# A nanobody against CutA, one substitution at a time

The target is the divalent-cation tolerance protein CutA from a Planctomycetales bacterium: MNKIVEITTTVETVEAARELAEQMVVQHLAACVQITGPIESVYRWQGQLCKTSEYKCTMKTTLQCQDLAVEWMTREHPYQIPEILVQQCESSESYTRWLAQQLAPDIRP

The starting binder is a nanobody (VHH) of 126 residues: QVQLVESGGGLVQAGGSLRLSCAASGNIPDVYVMGWYRQTPGSQRELVATILMIRGQEAGNTNYVDSVKGRFTISGDNAKNTVYLQMSSLKPEDTAVYYCNLAAIDKAAGYAVYYWGQGTQVTVSS

Folding the sequences together gives this model.
Amino acid sequence: MNKIVEITTTVETVEAARELAEQMVVQHLAACVQITGPIESVYRWQGQLCKTSEYKCTMKTTLQCQDLAVEWMTREHPYQIPEILVQQCESSESYTRWLAQQLAPDIRP
Amino acid sequence: QVQLVESGGGLVQAGGSLRLSCAASGNIPDVYVMGWYRQTPGSQRELVATILMIRGQEAGNTNYVDSVKGRFTISGDNAKNTVYLQMSSLKPEDTAVYYCNLAAIDKAAGYAVYYWGQGTQVTVSS
């Protein structure tokens, strides 16, 4: 059984998405971050219907890095109330092994 | 540097219980994740459970692999920088060397670092 963790967040601009993605990879908190967008977000805020453009970051990491990644992201996220979604996924053995090798413990398959 | 010391392993019959402890010492960061991993001969270390530790707060979020949910409980004493793994309803397949781990972001290096204990043997007989 090969489990990985996918973490999803959104930010206002592609520049913010790029900065967040780079920091997660440089700090060895995610092996890969995919940026998608622009997306249209529709929500209610302070009683008003809002429509905004956002960019979605989808991060691939491990169970061991998950909580550290979430804590870092909570501290550094540009929103006061950021969307941070965490999901466990099954993955192929080779991708799981590659992913683990990008995140720094000395333990390899 | 951080040093980890595990204790509490041993031999137990199937259905029994054990409690593992891991104490961290040295330059302990303000925010870190501790966890337990296990390894059988010829295999890679596998995650068992993690717990988020934040200085001055109660122990935070916990995670478990599916095979131990409902049977194992990780807990933390933030004042002592110590975590525990309460193992109940033990099965022969839980037999392994159990390692304590600490992960944190090294502020000087700017990336995540990991520390490991020496391991403690848990053996569950049929």

The site is largely helical. It takes in the target's Val26 and Gln27 with the adjoining loop residues His28 and Leu29, the stretch from Leu63 to Arg75, Lys3 on a strand, and the tail from Leu103 onward. The nanobody starts with CDR1 against the target's Asp67, Leu68 and Glu71, and CDR3 reaching over Gln27, Leu29 and Trp72. Its framework meets Lys3, Leu63, Gln64, Asp67 and the tail. Numbering runs sequentially along each chain and follows no antibody scheme.

None of these binders has been made or assayed, and every structure and binding effect here is computed. Each variant carries one substitution in the template, meaning the best design so far, and is compared with it.

## The CDR2 and CDR3 loops

The predicted verdict on Arg55→Lys is improved binding. This CDR2 position makes no lasting contact with the target as either arginine or lysine, and the positive charge is conserved. The differences lie elsewhere: the binder's Ile54 settles against the target's Glu71, and framework Arg45 gains a hydrogen bond to the backbone of the target's Ile107. Any benefit is presumably indirect. The variant becomes the template.

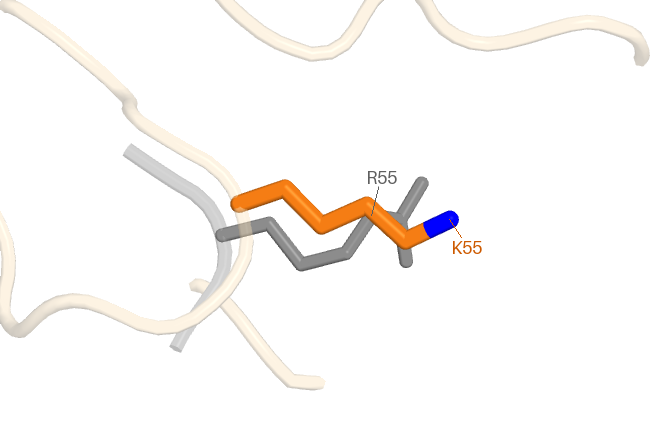
Arg55→Lys, with the old side chain in gray and the new one in orange; target residues, blue in these close-ups, are too distant to appear here. Dashes in these pictures mark polar contacts in a single prediction; the text goes by what most predictions agree on, which may be fewer bonds.

Consider Ile105→Leu, in CDR3. Relative to the template, the predicted affinity is lowered. Isoleucine lies against a hydrophobic patch formed by the target's Leu29, Leu68 and Trp72, and leucine reaches the same residues. The binder's Leu47 picks up the target's Gln64, while the Arg45 hydrogen bond disappears. Since the two side chains are isomers, I suspect shape: moving the branch away from the β-carbon may spoil the fit without changing the partners.

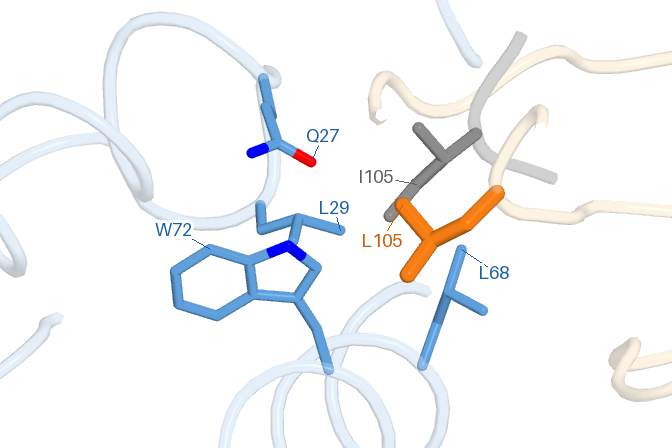
Ile105→Leu beside the target's Gln27, Leu29, Leu68 and Trp72.

Variant Gly110→Glu behaves in the model as a compromised binder. The CDR3 glycine only grazes the target's Val26 and Gln27, and the glutamate finds no regular partner. The binder's neighboring Tyr111 loses the target's Gln27, its Val33 loses Asp67, and the Arg45 hydrogen bond goes too. Glycine permits backbone angles that other residues resist, so the loop may need that freedom to seat properly.

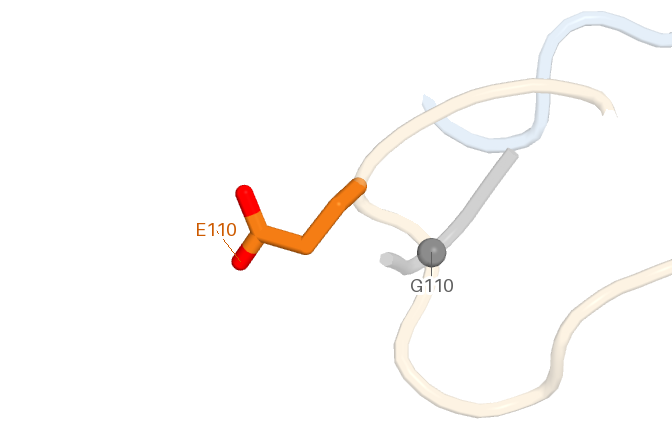
Gly110→Glu, with the old binder laid onto the new pose and no target residue near enough to draw.

## Facing Leu68 and Glu71

Val33→Ala in CDR1 is likely a far poorer binder than the template. Valine rests against the target's Asp67 and Leu68, and with alanine the complex can no longer be modelled with confidence, so there are no new contacts to trust. The substitution removes just two methyl groups. I infer that valine fills a closely fitted space on which the placement of the whole nanobody depends.

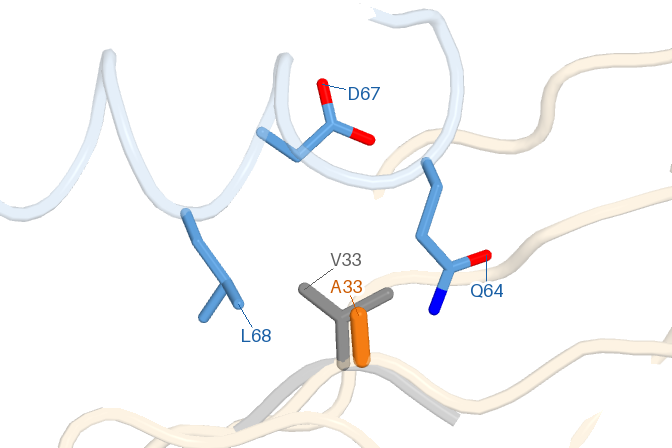
Val33→Ala with the target's Gln64, Asp67 and Leu68.

The computed affinity of the Ile105→Trp variant, set against the template, comes out behind. Tryptophan gives up isoleucine's contacts with the target's Leu29, Leu68 and Trp72 and lies against Gln27 instead. The Arg45 hydrogen bond is again absent. The indole seems too large for the space, so a bigger hydrophobic side chain ends up covering less of the hydrophobic patch.

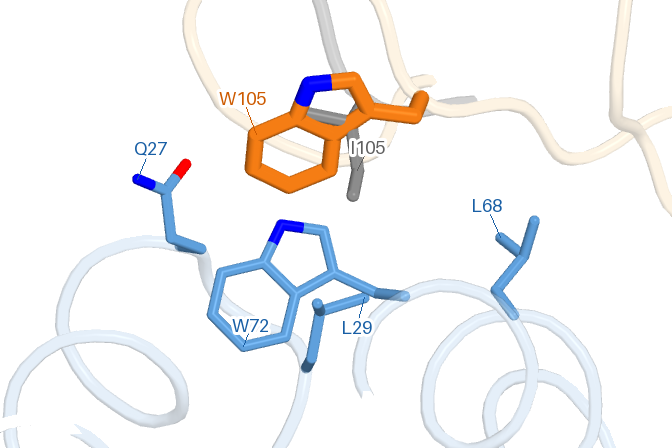
Ile105→Trp among the target's Gln27, Leu29, Leu68 and Trp72.

For Ile54→Tyr in CDR2, the modelled binding is worsened. Tyrosine keeps isoleucine's contact with the target's Glu71 and adds a hydrogen bond to it, while the binder's Arg45 lets go of the target's Ile107. The local contacts do not explain the decline. A hydrogen bond to an exposed carboxylate competes with water and often earns little, perhaps too little here to pay for accommodating the ring.

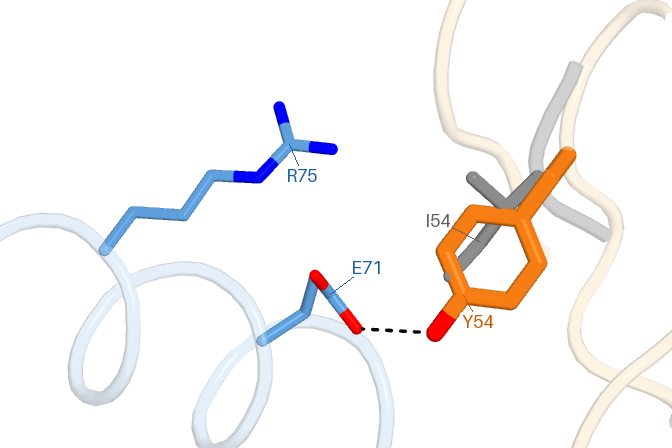
Ile54→Tyr near the target's Glu71 and Arg75.

## Along CDR3

The verdict on Ala109→Val is a predicted gain in binding. Neither residue holds a contact with the target, and nothing changes elsewhere in the interface. A β-branched residue could restrict the motion of CDR3, but that is conjecture, and the contacts offer no explanation. Val109 joins Lys55 in the template.

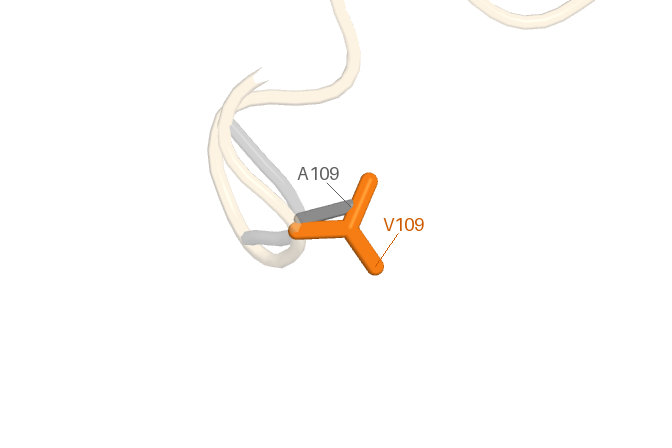
Ala109→Val, with no target residue close enough to be shown.

Consider Ile105→Leu again, now alongside Val109. The predicted affinity falls far below the template's. This time leucine keeps only the target's Trp72, releasing Leu29 and Leu68 and shifting toward Gln27. The same substitution thus fares badly in two backgrounds, and more so in the one where it slips off most of the patch. That strengthens the inference that isoleucine's shape matters as well as its hydrophobicity.

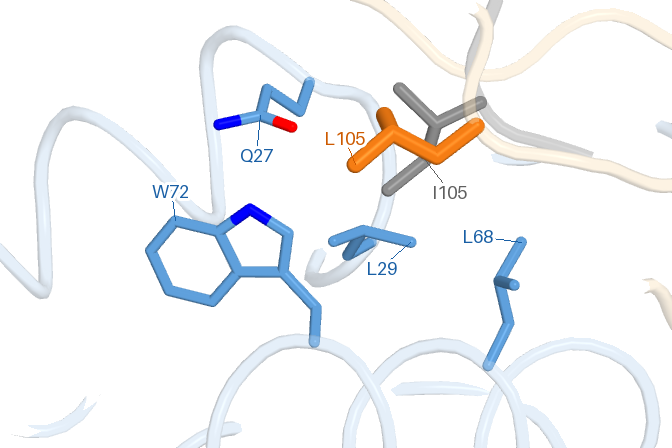
Ile105→Leu in the Val109 background, with the target's Gln27, Leu29, Leu68 and Trp72.

Variant Ala103→Ile is computed to be an improved binder. Alanine only brushes the target's Leu68, whereas isoleucine reaches Gln64, and the binder's Leu47 and Thr50 close in on that glutamine as well. In exchange, the binder's Tyr37 loses both its hydrogen bond and its packing with Gln64, and Ile105 comes away from the target's Leu68. The larger side chain probably fills spare room between the proteins, which appears to outweigh the lost hydrogen bond. Ile103 is carried forward.

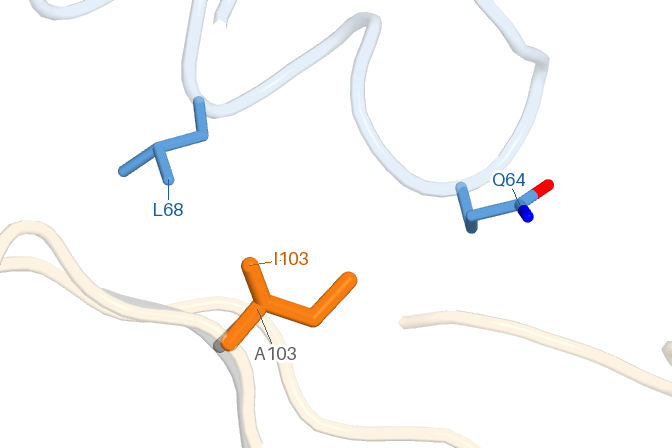
Ala103→Ile with the target's Gln64 and Leu68.

## CDR2 and the surface around Asp67

Lys55→Arg, which restores the starting residue, is likely on par with the template. Neither side chain engages the target, and the only addition is a contact between the binder's Tyr114 and the target's Ile107. Lysine's earlier predicted advantage therefore does not show in this background, and I would not treat it as a rule. The template keeps Lys55.

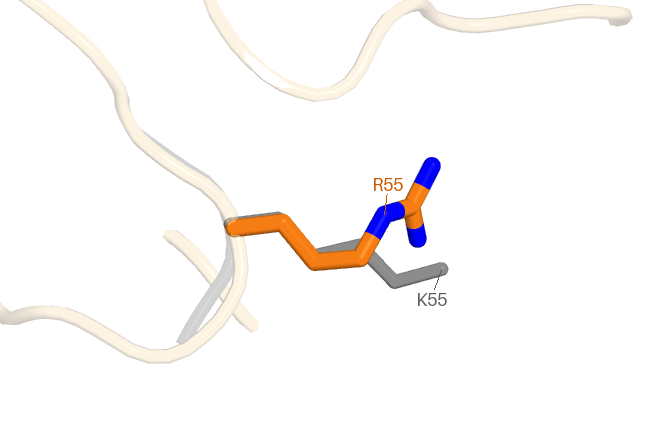
Lys55→Arg, with no target residue within drawing range.

The modelled affinity of the Leu52→Tyr variant comes out behind the template's. In the template this CDR2 leucine lies against the target's Asp67, and tyrosine extends to Glu71 as well. The binder's Tyr37 regains its hydrogen bond to Gln64, its Gln44 meets the target's Pro109, and its Ile103 reaches Leu68. However, the binder's Val33, Leu47 and Ile54 lose the target's Asp67, Gln64 and Glu71, respectively. The ring seems to win its extra contact by displacing well-placed neighbors.

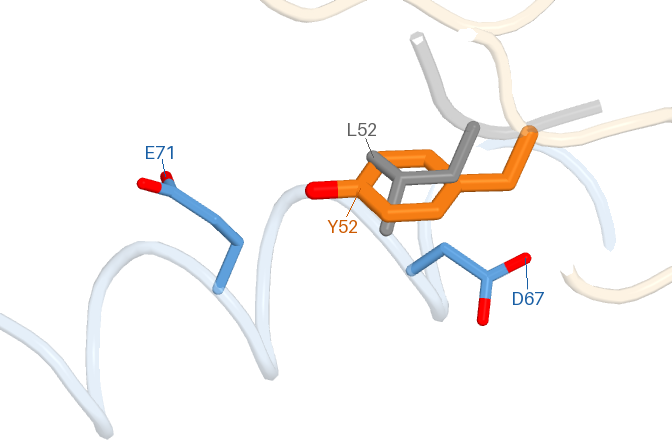
Leu52→Tyr against the target's Asp67 and Glu71.

With Val33→Arg, predicted binding is greatly worsened. Valine's contacts with the target's Asp67 and Leu68 give way to a complex with no reliable arrangement. One might expect a salt bridge to Asp67, but nothing supports one. With both a smaller residue and a long, charged one disrupting the model, the simplest reading is that this space suits a nonpolar side chain of about valine's size.

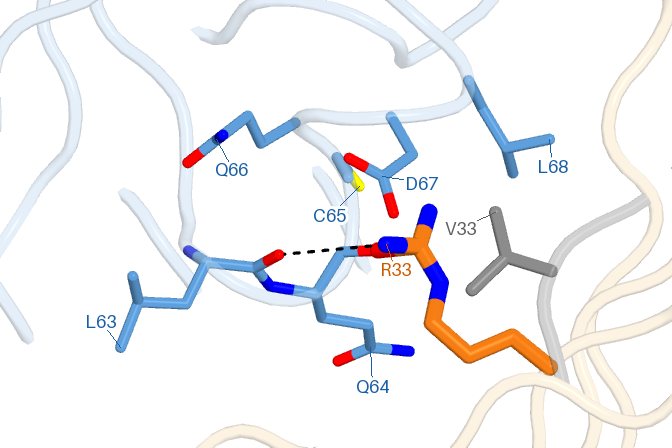
Val33→Arg beside the target's helical stretch from Leu63 to Leu68.

## The His28 and Glu71 patches

The predicted verdict on Tyr111→Leu in CDR3 is reduced binding. Both side chains lie against the target's Gln27 and His28. Elsewhere the binder's Ala112 gains His28, Ile103 gains Leu68 and Tyr37 gains Gln64, while Thr50 loses Gln64. The inventory of contacts looks no poorer, so the difference may be in their quality. A flat aromatic ring probably covers an amide and an imidazole better than a branched aliphatic group can.

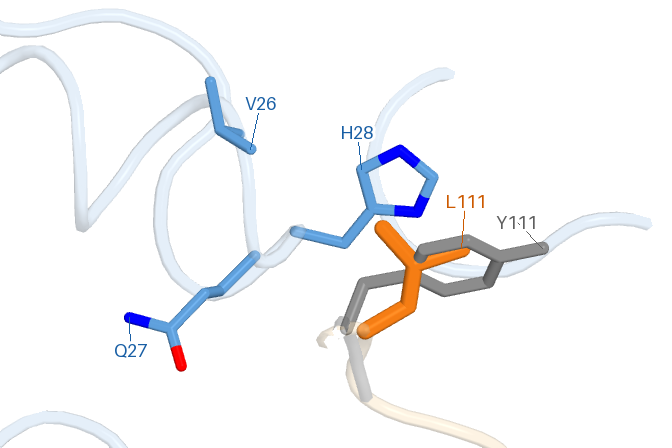
Tyr111→Leu with the target's Val26, Gln27 and His28.

Consider Ile54→Val. Relative to the template, the computed affinity is neither raised nor lowered. The shorter side chain draws back from the target's Glu71, keeping only a glancing contact with it and with Arg75. Together with the tyrosine result, this suggests that close contact with Glu71 from this position is worth little, and that trimming the residue is easier than enlarging it. Ile54 stays.

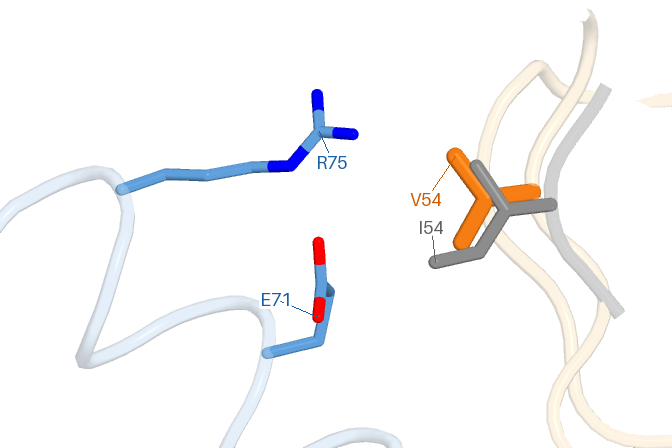
Ile54→Val near the target's Glu71 and Arg75.

## Around Gln64 and Leu68

Variant Ala104→Val behaves in the prediction as a binder equivalent to the template. Either residue at this CDR3 position only skims the target's Leu68. The flanking Ile103 and Ile105 both gain contact with that leucine, and the binder's Tyr114 reaches the target's Ile107. These additions bring no evident benefit, and the template retains alanine.

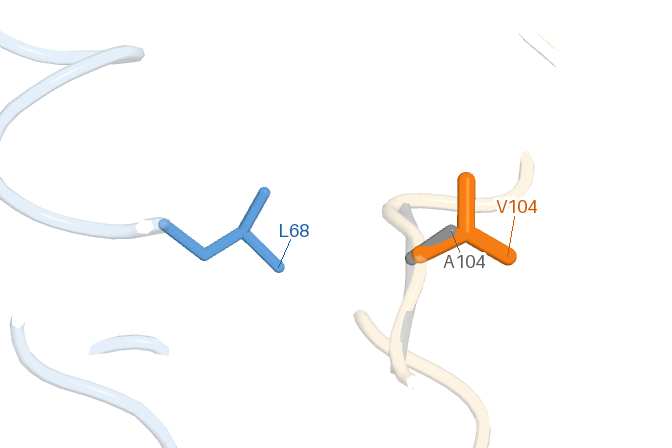
Ala104→Val next to the target's Leu68.

Thr50→Asn in CDR2 is likely to bind about as well as the template. Threonine sits against the target's Gln64, whereas asparagine makes only light contact with Leu63 and Gln64. The binder's Tyr37 moves back against the glutamine and may make up the difference. Thr50 is kept, although its contact appears replaceable.

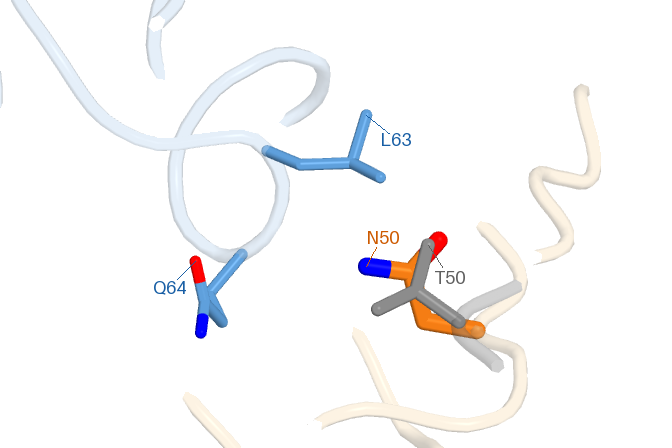
Thr50→Asn with the target's Leu63 and Gln64.

The predicted affinity of the Ile103→Met variant, set against the template, comes out even. Methionine trades the target's Gln64 for Cys65 and Leu68. The binder's Ile105 regains Leu68, and its Tyr114 and Trp116 meet the target's Pro105, while Val33 loses Asp67, Thr50 loses Gln64 and Tyr114 loses the target's Leu103. Since isoleucine outdoes alanine in the model and methionine matches it, nonpolar bulk seems to matter more here than a particular partner. The template keeps Ile103.

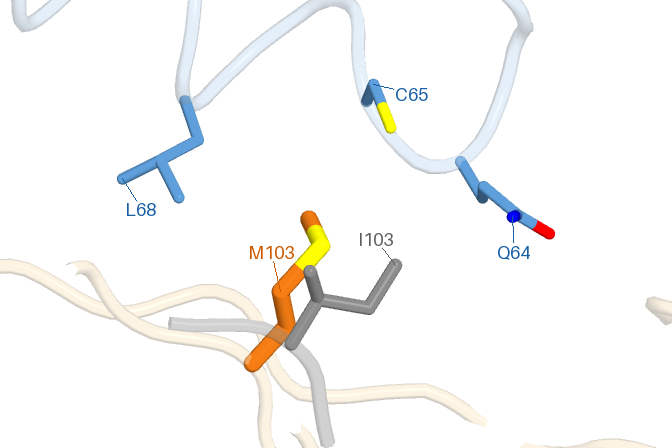
Ile103→Met among the target's Gln64, Cys65 and Leu68.

For Ile105→Lys, the computed binding is sharply worsened. In this template isoleucine contacts the target's Leu29 and Trp72. Lysine leaves both, lying along Gln27 and donating a hydrogen bond to it, and the binder's Tyr37 recovers its hydrogen bond to Gln64. A charged amine is costly to bury against leucine and tryptophan, and the new polar bonds apparently cannot compensate for vacating the patch. Isoleucine stays.

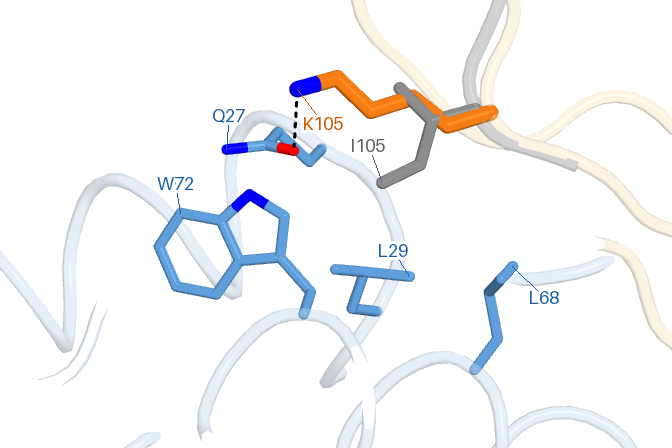
Ile105→Lys with the target's Gln27, Leu29, Leu68 and Trp72.

## What CutA wants from a binder

The best design overall carries Arg55→Lys, Ala109→Val and Ala103→Ile: QVQLVESGGGLVQAGGSLRLSCAASGNIPDVYVMGWYRQTPGSQRELVATILMIKGQEAGNTNYVDSVKGRFTISGDNAKNTVYLQMSSLKPEDTAVYYCNLIAIDKAVGYAVYYWGQGTQVTVSS

It is predicted to bind far better than the starting nanobody, and its interface is modelled with confidence. Of the three substitutions, only the one at position 103 makes a direct contact.

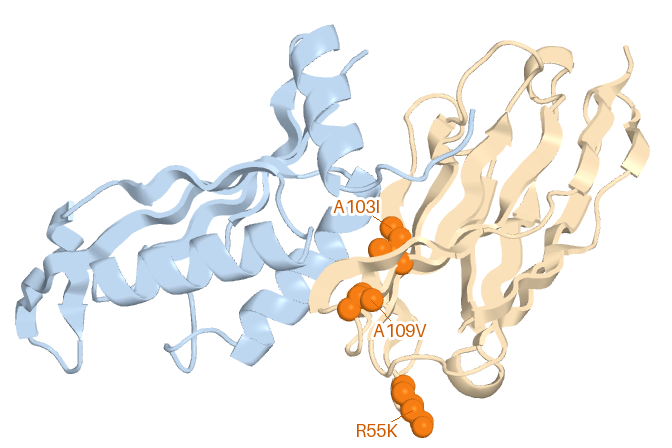
The whole final complex, with the target in pale blue, the binder in pale orange and the side chains that differ from the start as orange spheres.

The predictions favor closely fitted nonpolar side chains at the heart of the site: valine at binder position 33 against the target's Asp67 and Leu68, and isoleucine at 105 against Leu29 and Trp72. Every replacement tried at either position is unfavorable in the model. Position 103 prefers something larger than alanine, with isoleucine and methionine both serving. Tyrosine is favored at 111 over the target's Gln27 and His28, glycine at 110 and leucine at 52. Valine at 109 helps for reasons the contacts do not reveal, while positions 50, 54, 55 and 104 tolerate the modest changes tried.

The final model also holds polar contacts that no substitution tests directly. The binder's Asn61 and Asn63 hydrogen-bond to the target's Asp67, its Asp66 forms a salt bridge with Lys3, and its Ala112 pairs backbone to backbone with Gln27. Its Tyr114 and Trp116 cover the target's tail.

The predictions argue against charged residues at 33, 105 and 110, against shrinking Val33, and against aromatic rings at 52, 54 and 105. They also argue against choosing a substitution merely because it adds a hydrogen bond, since on this surface the fit of the nonpolar side chains appears to count for more.